Shaping a nanobody against a SnoaL-like protein

The target is a SnoaL-like domain-containing protein from Actinomycetes, and the sequence shown may be a single domain of it. The binding site is a surface of β-strands and adjoining loops, where valines and aromatic side chains lie among acidic residues and arginines.

Target sequence: MATELTLTQTEEIRRLFALFSHVFDNGEVDALDQVFAADGAIELARTGSVFQGLDAIRKFNLSLGEHSPDHHTVDTVLSVDEDGTVRGRSRYLAILPDGSLHNGDYFDVLVHTEAGWRIAYRRSVPRYPLAGLH

Starting nanobody (VHH): EVQLVESGGGLVQPGGSLRLSCTASGMINKILGMGWYRQAPGNQRELAATIADDGMTDYADSVKGRFTISRDKNTVYLQMNSLKPEDTAVYYCHLRILRGVRGVAIYWGQGTQVTVSS

Predicted complex (target, then binder):
């Protein structure tokens, strides 16, 4: 491997994922530019929905309402492709306002901007509960 | 500019097979993934299959075991076997490319009709 992540870079990306939860779950939509790249995207595998760009991501976040789920990102594995592309694979745990639990996987592409690390692409793939999948 | 050219749709009887293809051309930096979404009349567009640039695939539950996605460079293929009337839809090619530190760009094909009917 010509390029690998340092411990500092790894910690910075883990902090980015923690910031996602604080910003997104609290509805702090003006701060989503600290989490996502300017042309970043979220894809929800369950519905096939794609939210491209900060405006679309902000609208998606607002659409979840005052009591959106709390997300906890865990079990993160980072890798660097041969061409330098940085990827993350994480488990998320979502706690809904009624106390129910959902989990799934994030498949992320990360980029390093002048302002730090950002999520360029997040594919969210639900796991449990299976009964809610379409 | 990026263009997606789809082919391979058509009319087929239940139990039959079709193979869709989609070729991406133009100003393409790094393909992050390609795939197929489908939309039946009156429904929302839904995932059928996707393949990432590292080869990881994902399928809708409704097509697992019957559809196989593959990619050769800028062309993605969807082999659709054991087709059912419920597979009737317009199938849209989907392309994700990395646009540097600004993020990604997502492109859609014009769609190709697949009709499964006796």
């Amino acid at each position: 491997m010509a390029t690998e992540l340092t411990l500092t870079q790894t910690e910075e990306i883990r902090r980015l994922f923690a910031l996602f939860s604080h910003v997104f779950d609290n509805g702090e939509v003006d701060a989503l530019d600290q989490v996502f790249a300017a042309d970043g995207a979220i894809e929800l595998a369950r519905t096939g929905s794609v939210f491209q760009g900060l405006d679309a991501i902000r609208k998606f976040n607002l659409s979840l309402g005052e009591h959106s789920p709390d997300h906890h990102t865990v079990d993160t594995v980072l890798s660097v492709d041969e061409d330098g592309t940085v990827r993350g694979r994480s488990r998320y745990l979502a706690i809904l306002p009624d106390g129910s639990l959902h989990n799934g996987d994030y498949f992320d592409v990360l980029v390093h901007t002048e302002a730090g690390w950002r999520i360029a692409y997040r594919r969210s793939v639900p796991r449990y509960p299976l009964a809610g999948l379409h | 500019e990026v263009q997606l050219v789809e082919s391979g749709g058509g009319l087929v009887q239940p139990g039959g097979s079709l193979r869709l293809s989609c070729t991406a051309s133009g100003m393409i930096n790094k393909i992050l993934g390609m795939g197929w979404y489908r939309q039946a009349p009156g429904n929302q567009r839904e995932l059928a299959a996707t393949i990432a640039d590292d080869g990881m695939t994902d399928y809708a539950d409704s097509v697992k075991g019957r559809f196989t996605i593959s990619r050769d460079k800028n062309t993605v293929y969807l082999q659709m076997n054991s087709l059912k009337p419920e597979d009737t839809a317009v199938y849209y090619c989907h392309l994700r490319i990395l646009r540097g530190v600004r993020g990604v760009a997502i492109y859609w094909g014009q769609g190709t009709q697949v009709t499964v009917s006796s």

All structures and changes in binding described here come from computation, not measurement. Each step mutates the template, meaning the best design so far, and is compared with it. Target residues are always identified as such, and all others belong to the nanobody, whose binding loops are CDR1, CDR2 and CDR3.

We begin with Met56→Gln in CDR2, which is expected to leave affinity about the same. Glutamine lies against target Phe107 just as methionine does, so this contact does not seem to require a fully nonpolar side chain. The starting design remains the template.

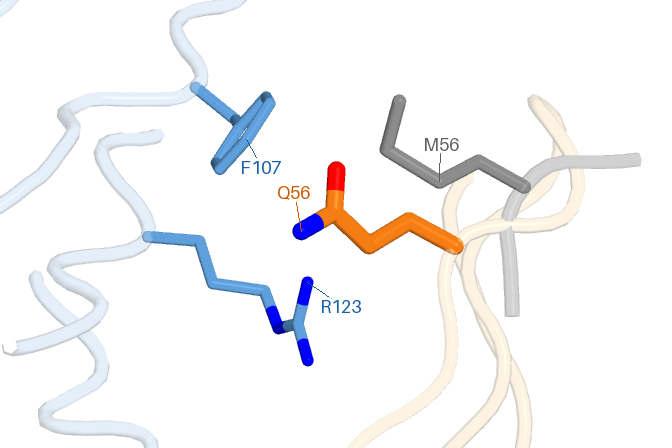
Met56→Gln beside target Phe107 and Arg123, with the old side chain gray, the new one orange and target residues blue. Dashes in these pictures mark polar contacts in a single prediction; the discussion ignores those that don't recur across predictions.

With Asn29→Thr + Met56→Gln, the modelled interface improves. Gln56 now leaves target Phe107 and only grazes target Arg89, while position 29 in CDR1 makes no lasting contact before or after. Since Gln56 alone is neutral, Thr29 probably matters, by itself or in combination, but the contacts do not show how. Both mutations enter the template.

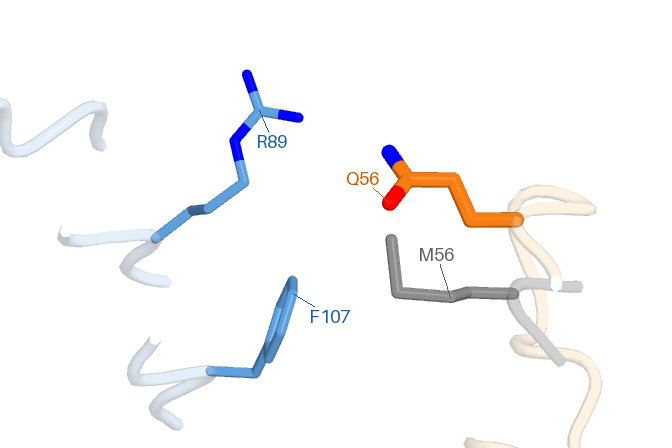
Met56→Gln with target Arg89 and Phe107.

Asp58→Asn, in CDR2, is expected to enhance affinity. The template's aspartate merely brushes target Val125, whereas asparagine rests on target Ala45 and hydrogen-bonds to its backbone. The nanobody also shifts, bringing Leu32 onto target Tyr121 and letting framework Tyr37 hydrogen-bond to the backbone of target Gly48. An amide can donate a hydrogen bond where a carboxylate cannot, which may suit this loop. Asn58 is kept.

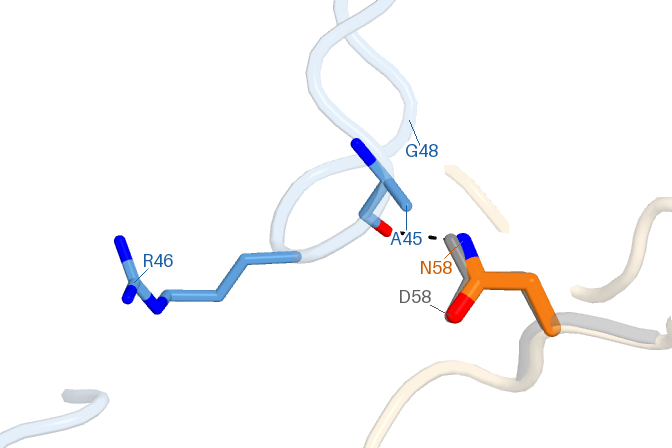
Asp58→Asn near target Ala45, Arg46 and Gly48, with the old binder laid onto the new pose.

Leu32→Thr, in CDR1, is expected to reduce affinity sharply. Leucine sits against the ring of target Tyr121, but the shorter, more polar threonine finds no stable partner, and packing by Ala52, Val101 and Val104 also loosens. The position probably needs enough hydrophobic length to reach the strands, and Leu32 stays.

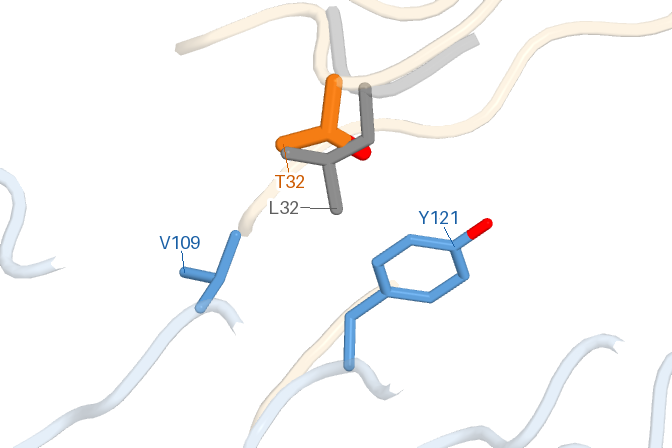
Leu32→Thr with target Val109 and Tyr121.

The CDR3 pair Gly103→Asp + Val104→Leu is expected to give a far weaker binder. In the template, Gly103 lies close to target Asp39 and Gly40. Val104 packs against target Ala41 and Tyr121, while its backbone hydrogen-bonds to target Asp39 and Gln52. The variant cannot be placed reliably, so its contacts are unknown. Charge repulsion and crowding are both plausible, but neither mutation can be singled out, and both are dropped.

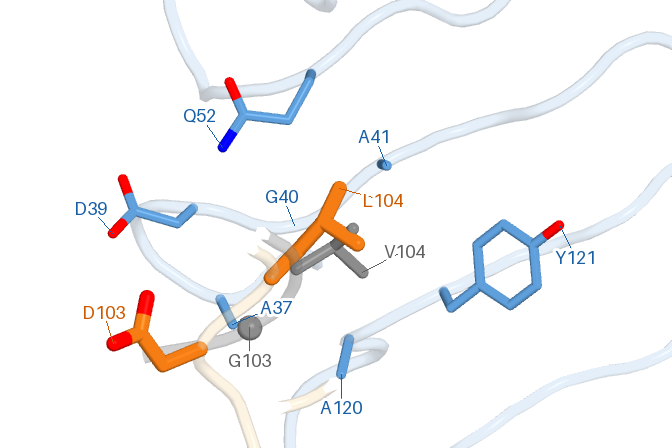
Gly103→Asp + Val104→Leu laid onto the template's pose, near target Asp39, Gly40, Ala41, Gln52 and Tyr121.

After Val101→Ala in CDR3, the modelled interface is about as good as before. Valine's packing against target Val111 gives way to glancing contacts in the same area, which suggests that it contributes little. The template is unchanged.

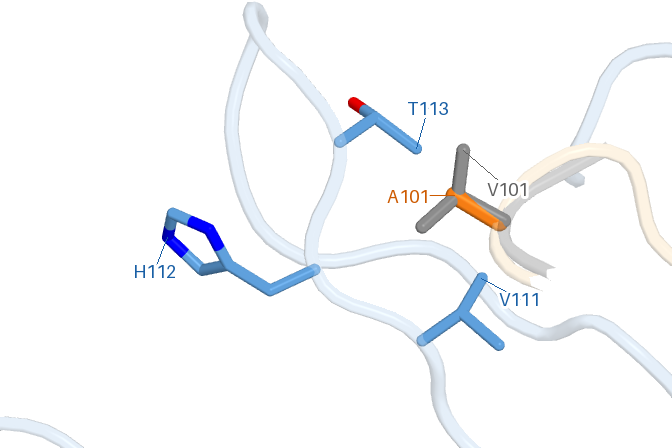
Val101→Ala with target Val111, His112 and Thr113.

Arg96→Ile, also in CDR3, is expected to make a stronger binder. Arginine forms a salt bridge with target Glu43, touches target Val50 and hydrogen-bonds to target Tyr121. Isoleucine trades these for packing against that tyrosine. Meanwhile Leu32 reaches target Val109, and Arg102 gains a backbone hydrogen bond to target Ala38. A compact hydrophobic group may fit better because partly burying a charge can cost more than a salt bridge repays. Ile96 joins the template.

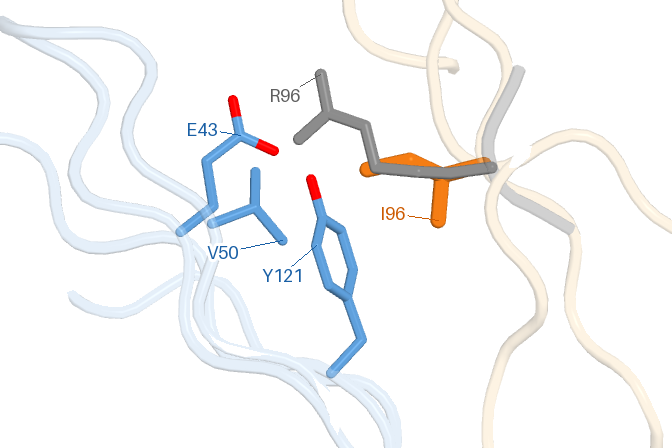
Arg96→Ile with target Glu43, Val50 and Tyr121.

Little change in affinity is expected from Arg102→Ile in CDR3. The salt bridge to target Asp39 and the backbone bond to target Ala38 disappear, but backbone pairing with target Asp39 survives. The charge therefore looks dispensable, although the template keeps its arginine.

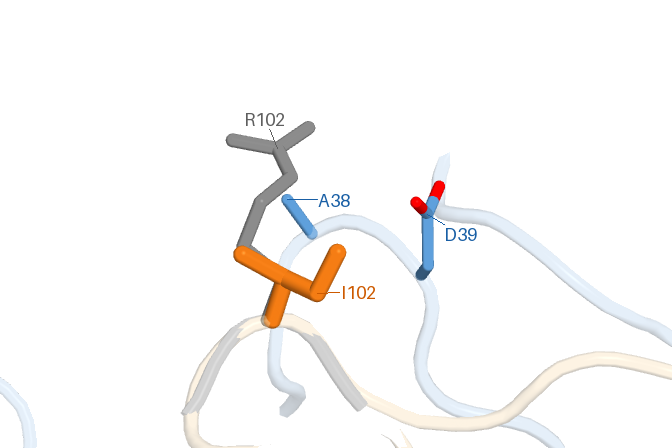
Arg102→Ile with target Ala38 and Asp39.

Gln56→Trp leaves the modelled interface on a par with the template. A hydrogen bond to target Arg123 is exchanged for packing against target Ala45, Arg123 and Val125, while Val104 loses its contact with target Tyr121. The gains and losses may cancel, and Gln56 stays.

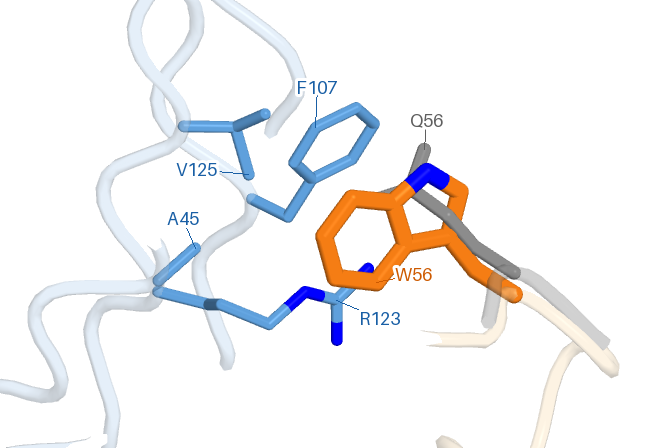
Gln56→Trp with target Ala45, Phe107, Arg123 and Val125.

Thr50→Lys, in CDR2, is expected to have little effect on affinity. Threonine hardly reaches target Glu43, whereas lysine lies along it and forms a salt bridge. The attraction perhaps only offsets the cost of taking both charges out of water, and the mutation is not kept.

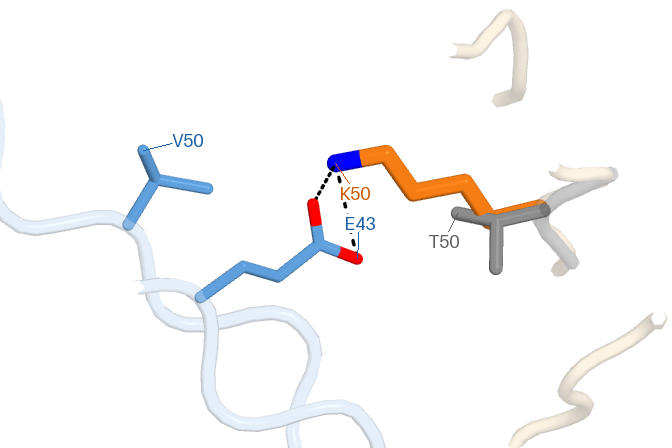
Thr50→Lys with target Glu43 and Val50.

Thr50→Arg is expected to bind about as well as the template. Arginine makes the same salt bridge with target Glu43, and Ile96 replaces Ile106 against target Val50. Neither positive side chain brings a predicted benefit, so Thr50 remains.

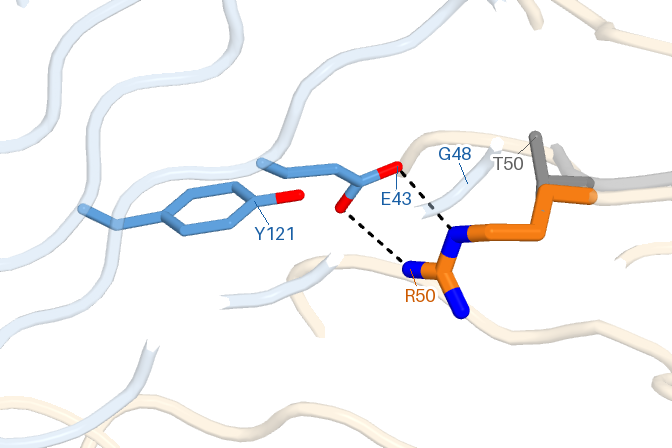
Thr50→Arg with target Glu43, Gly48 and Tyr121.

With Ile106→Leu in CDR3, the modelled interface holds steady. Both isomers rest against target Val50 and Gln52, suggesting that the exact branching matters little here. The template retains isoleucine.

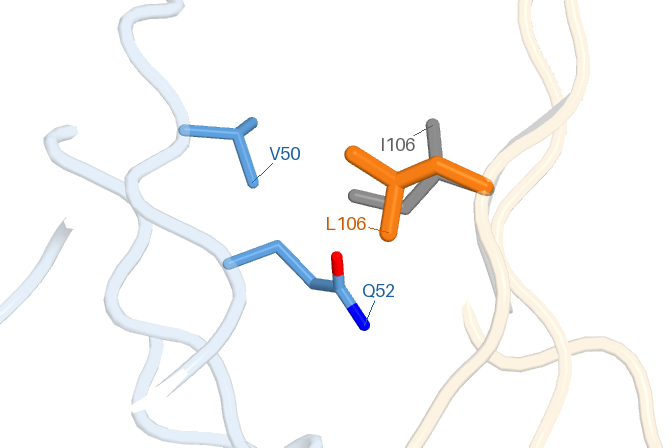
Ile106→Leu with target Val50 and Gln52.

Under Leu98→Ala + Val101→Thr, both in CDR3, the modelled interface deteriorates greatly. Alanine loses leucine's packing against target Val109, while position 101 only skims the target with either residue. The backbone bond from Arg102 to target Ala38 also goes, and a new salt bridge from Arg99 to target Asp39 does not compensate. Given the earlier tolerance of alanine at 101, losing Leu98 is the likelier cause, although this step does not isolate it. Neither mutation is kept.

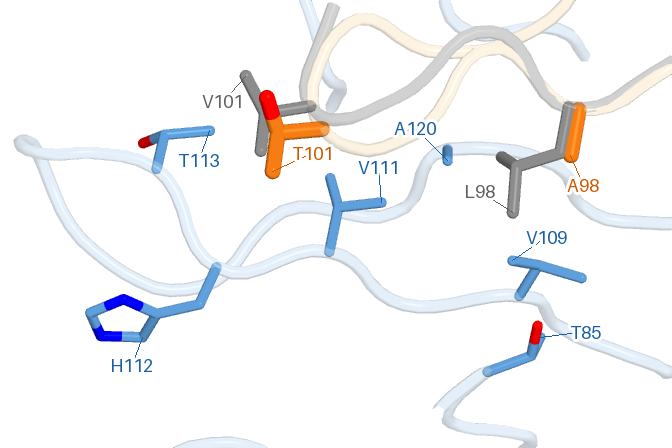
Leu98→Ala + Val101→Thr with target Thr85, Val109, Val111, His112, Thr113 and Ala120.

Arg102→Met is expected to be an equally good binder, or nearly so. Like isoleucine, methionine gives up the salt bridge and the bond to target Ala38 but preserves backbone pairing with target Asp39. The main chain again seems more important than the side chain, and the template stands.

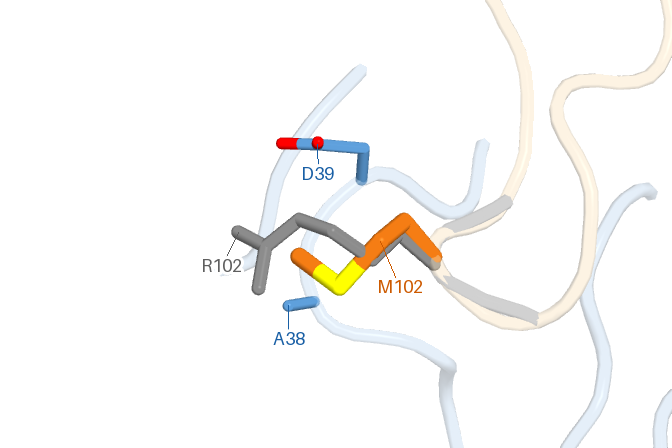
Arg102→Met with target Ala38 and Asp39.

Gly103→Phe is expected to reduce affinity. Where glycine makes only light contact, the ring presses against target Asp39, and neighbouring Arg102 loses its salt bridge and its backbone bonds to target Ala38 and Asp39. New contacts from Leu98, Val101 and Val104 do not make up the difference. Glycine, which is retained, probably lets the two backbones approach closely.

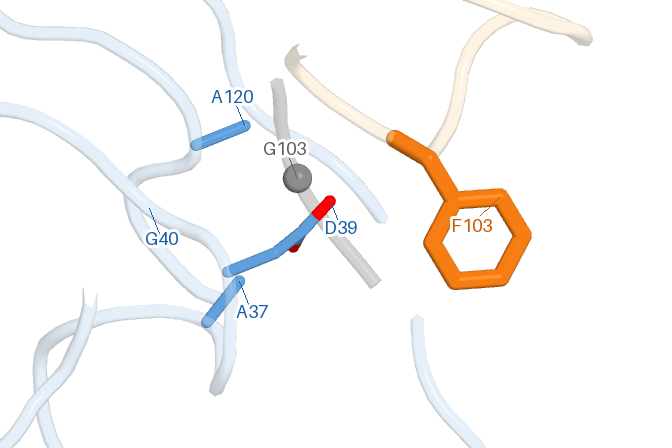
Gly103→Phe with target Ala37, Asp39, Gly40 and Ala120.

Asp53→Lys + Ile106→Pro is expected to be a much weaker binder. In the template, Asp53 of CDR2 forms a salt bridge with target Arg87, and Ile106 covers target Val50 and Gln52. No dependable arrangement emerges for the variant. Lysine could repel the arginine and proline could distort CDR3, but their effects cannot be separated. Both are discarded.

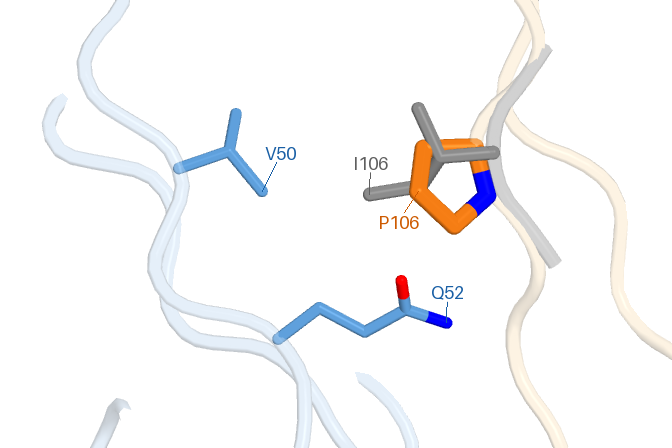
Ile106→Pro laid onto the template's pose, with target Val50 and Gln52.

With Ala105→Pro + Ile106→Pro, the modelled interface deteriorates. Position 105 goes from brushing target Gln52 to lying against target Asp39, while Pro106 keeps contact with target Gln52 but loses target Val50. Arg102 also loses its backbone bond to target Ala38. Despite some new packing elsewhere, consecutive prolines may hold the loop in a less suitable shape, and they are not adopted.

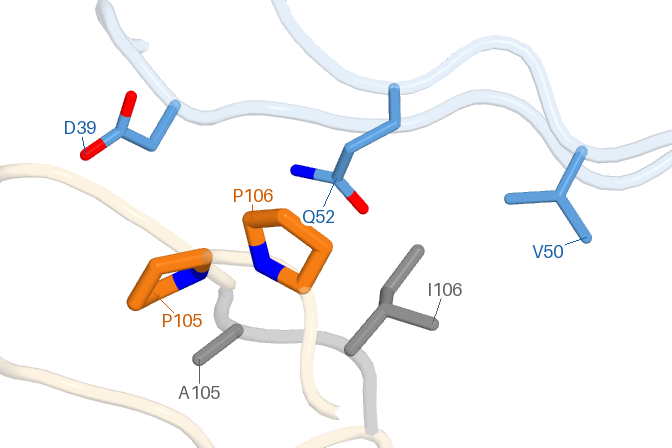
Ala105→Pro + Ile106→Pro with target Asp39, Val50 and Gln52.

The best design overall carries Asn29→Thr + Met56→Gln + Asp58→Asn + Arg96→Ile. Its interface is modelled with confidence, and it is expected to be a far stronger binder than the starting nanobody.

Final sequence: EVQLVESGGGLVQPGGSLRLSCTASGMITKILGMGWYRQAPGNQRELAATIADDGQTNYADSVKGRFTISRDKNTVYLQMNSLKPEDTAVYYCHLIILRGVRGVAIYWGQGTQVTVSS

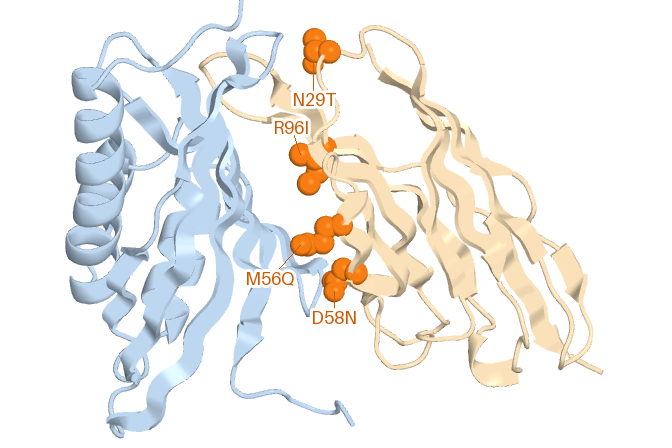
The final complex, with the target pale blue, the binder pale orange and side chains that differ from the start as orange spheres.

Against this target, the predictions favor a hydrophobic centre, with Leu32, Ile96, Leu98 and Val104 covering target Val109 and Tyr121, and isoleucine or leucine at 106 against target Val50. They also favor backbone pairing of positions 102 and 104 with target Asp39, with glycine between them at 103. Around this centre, neutral Asn58 is preferred to aspartate beside target Ala45. The best model also has Lys30 paired with target Asp81 and Asp83, Asp53 with target Arg87, and Asp54 with target Arg123, though none of these is tested alone. Thr29 is favored alongside Gln56 for reasons the contacts leave open.

Positions 50, 56, 101 and 102 tolerate the single mutations tried, and an added salt bridge to target Glu43 brings no predicted gain. The predictions argue against a short polar residue at 32 and bulk at 103. With less certainty, because the evidence comes from paired mutations, they also argue against trimming Leu98, placing aspartate at 103 with leucine at 104, reversing the charge at 53 and putting prolines at 105 and 106.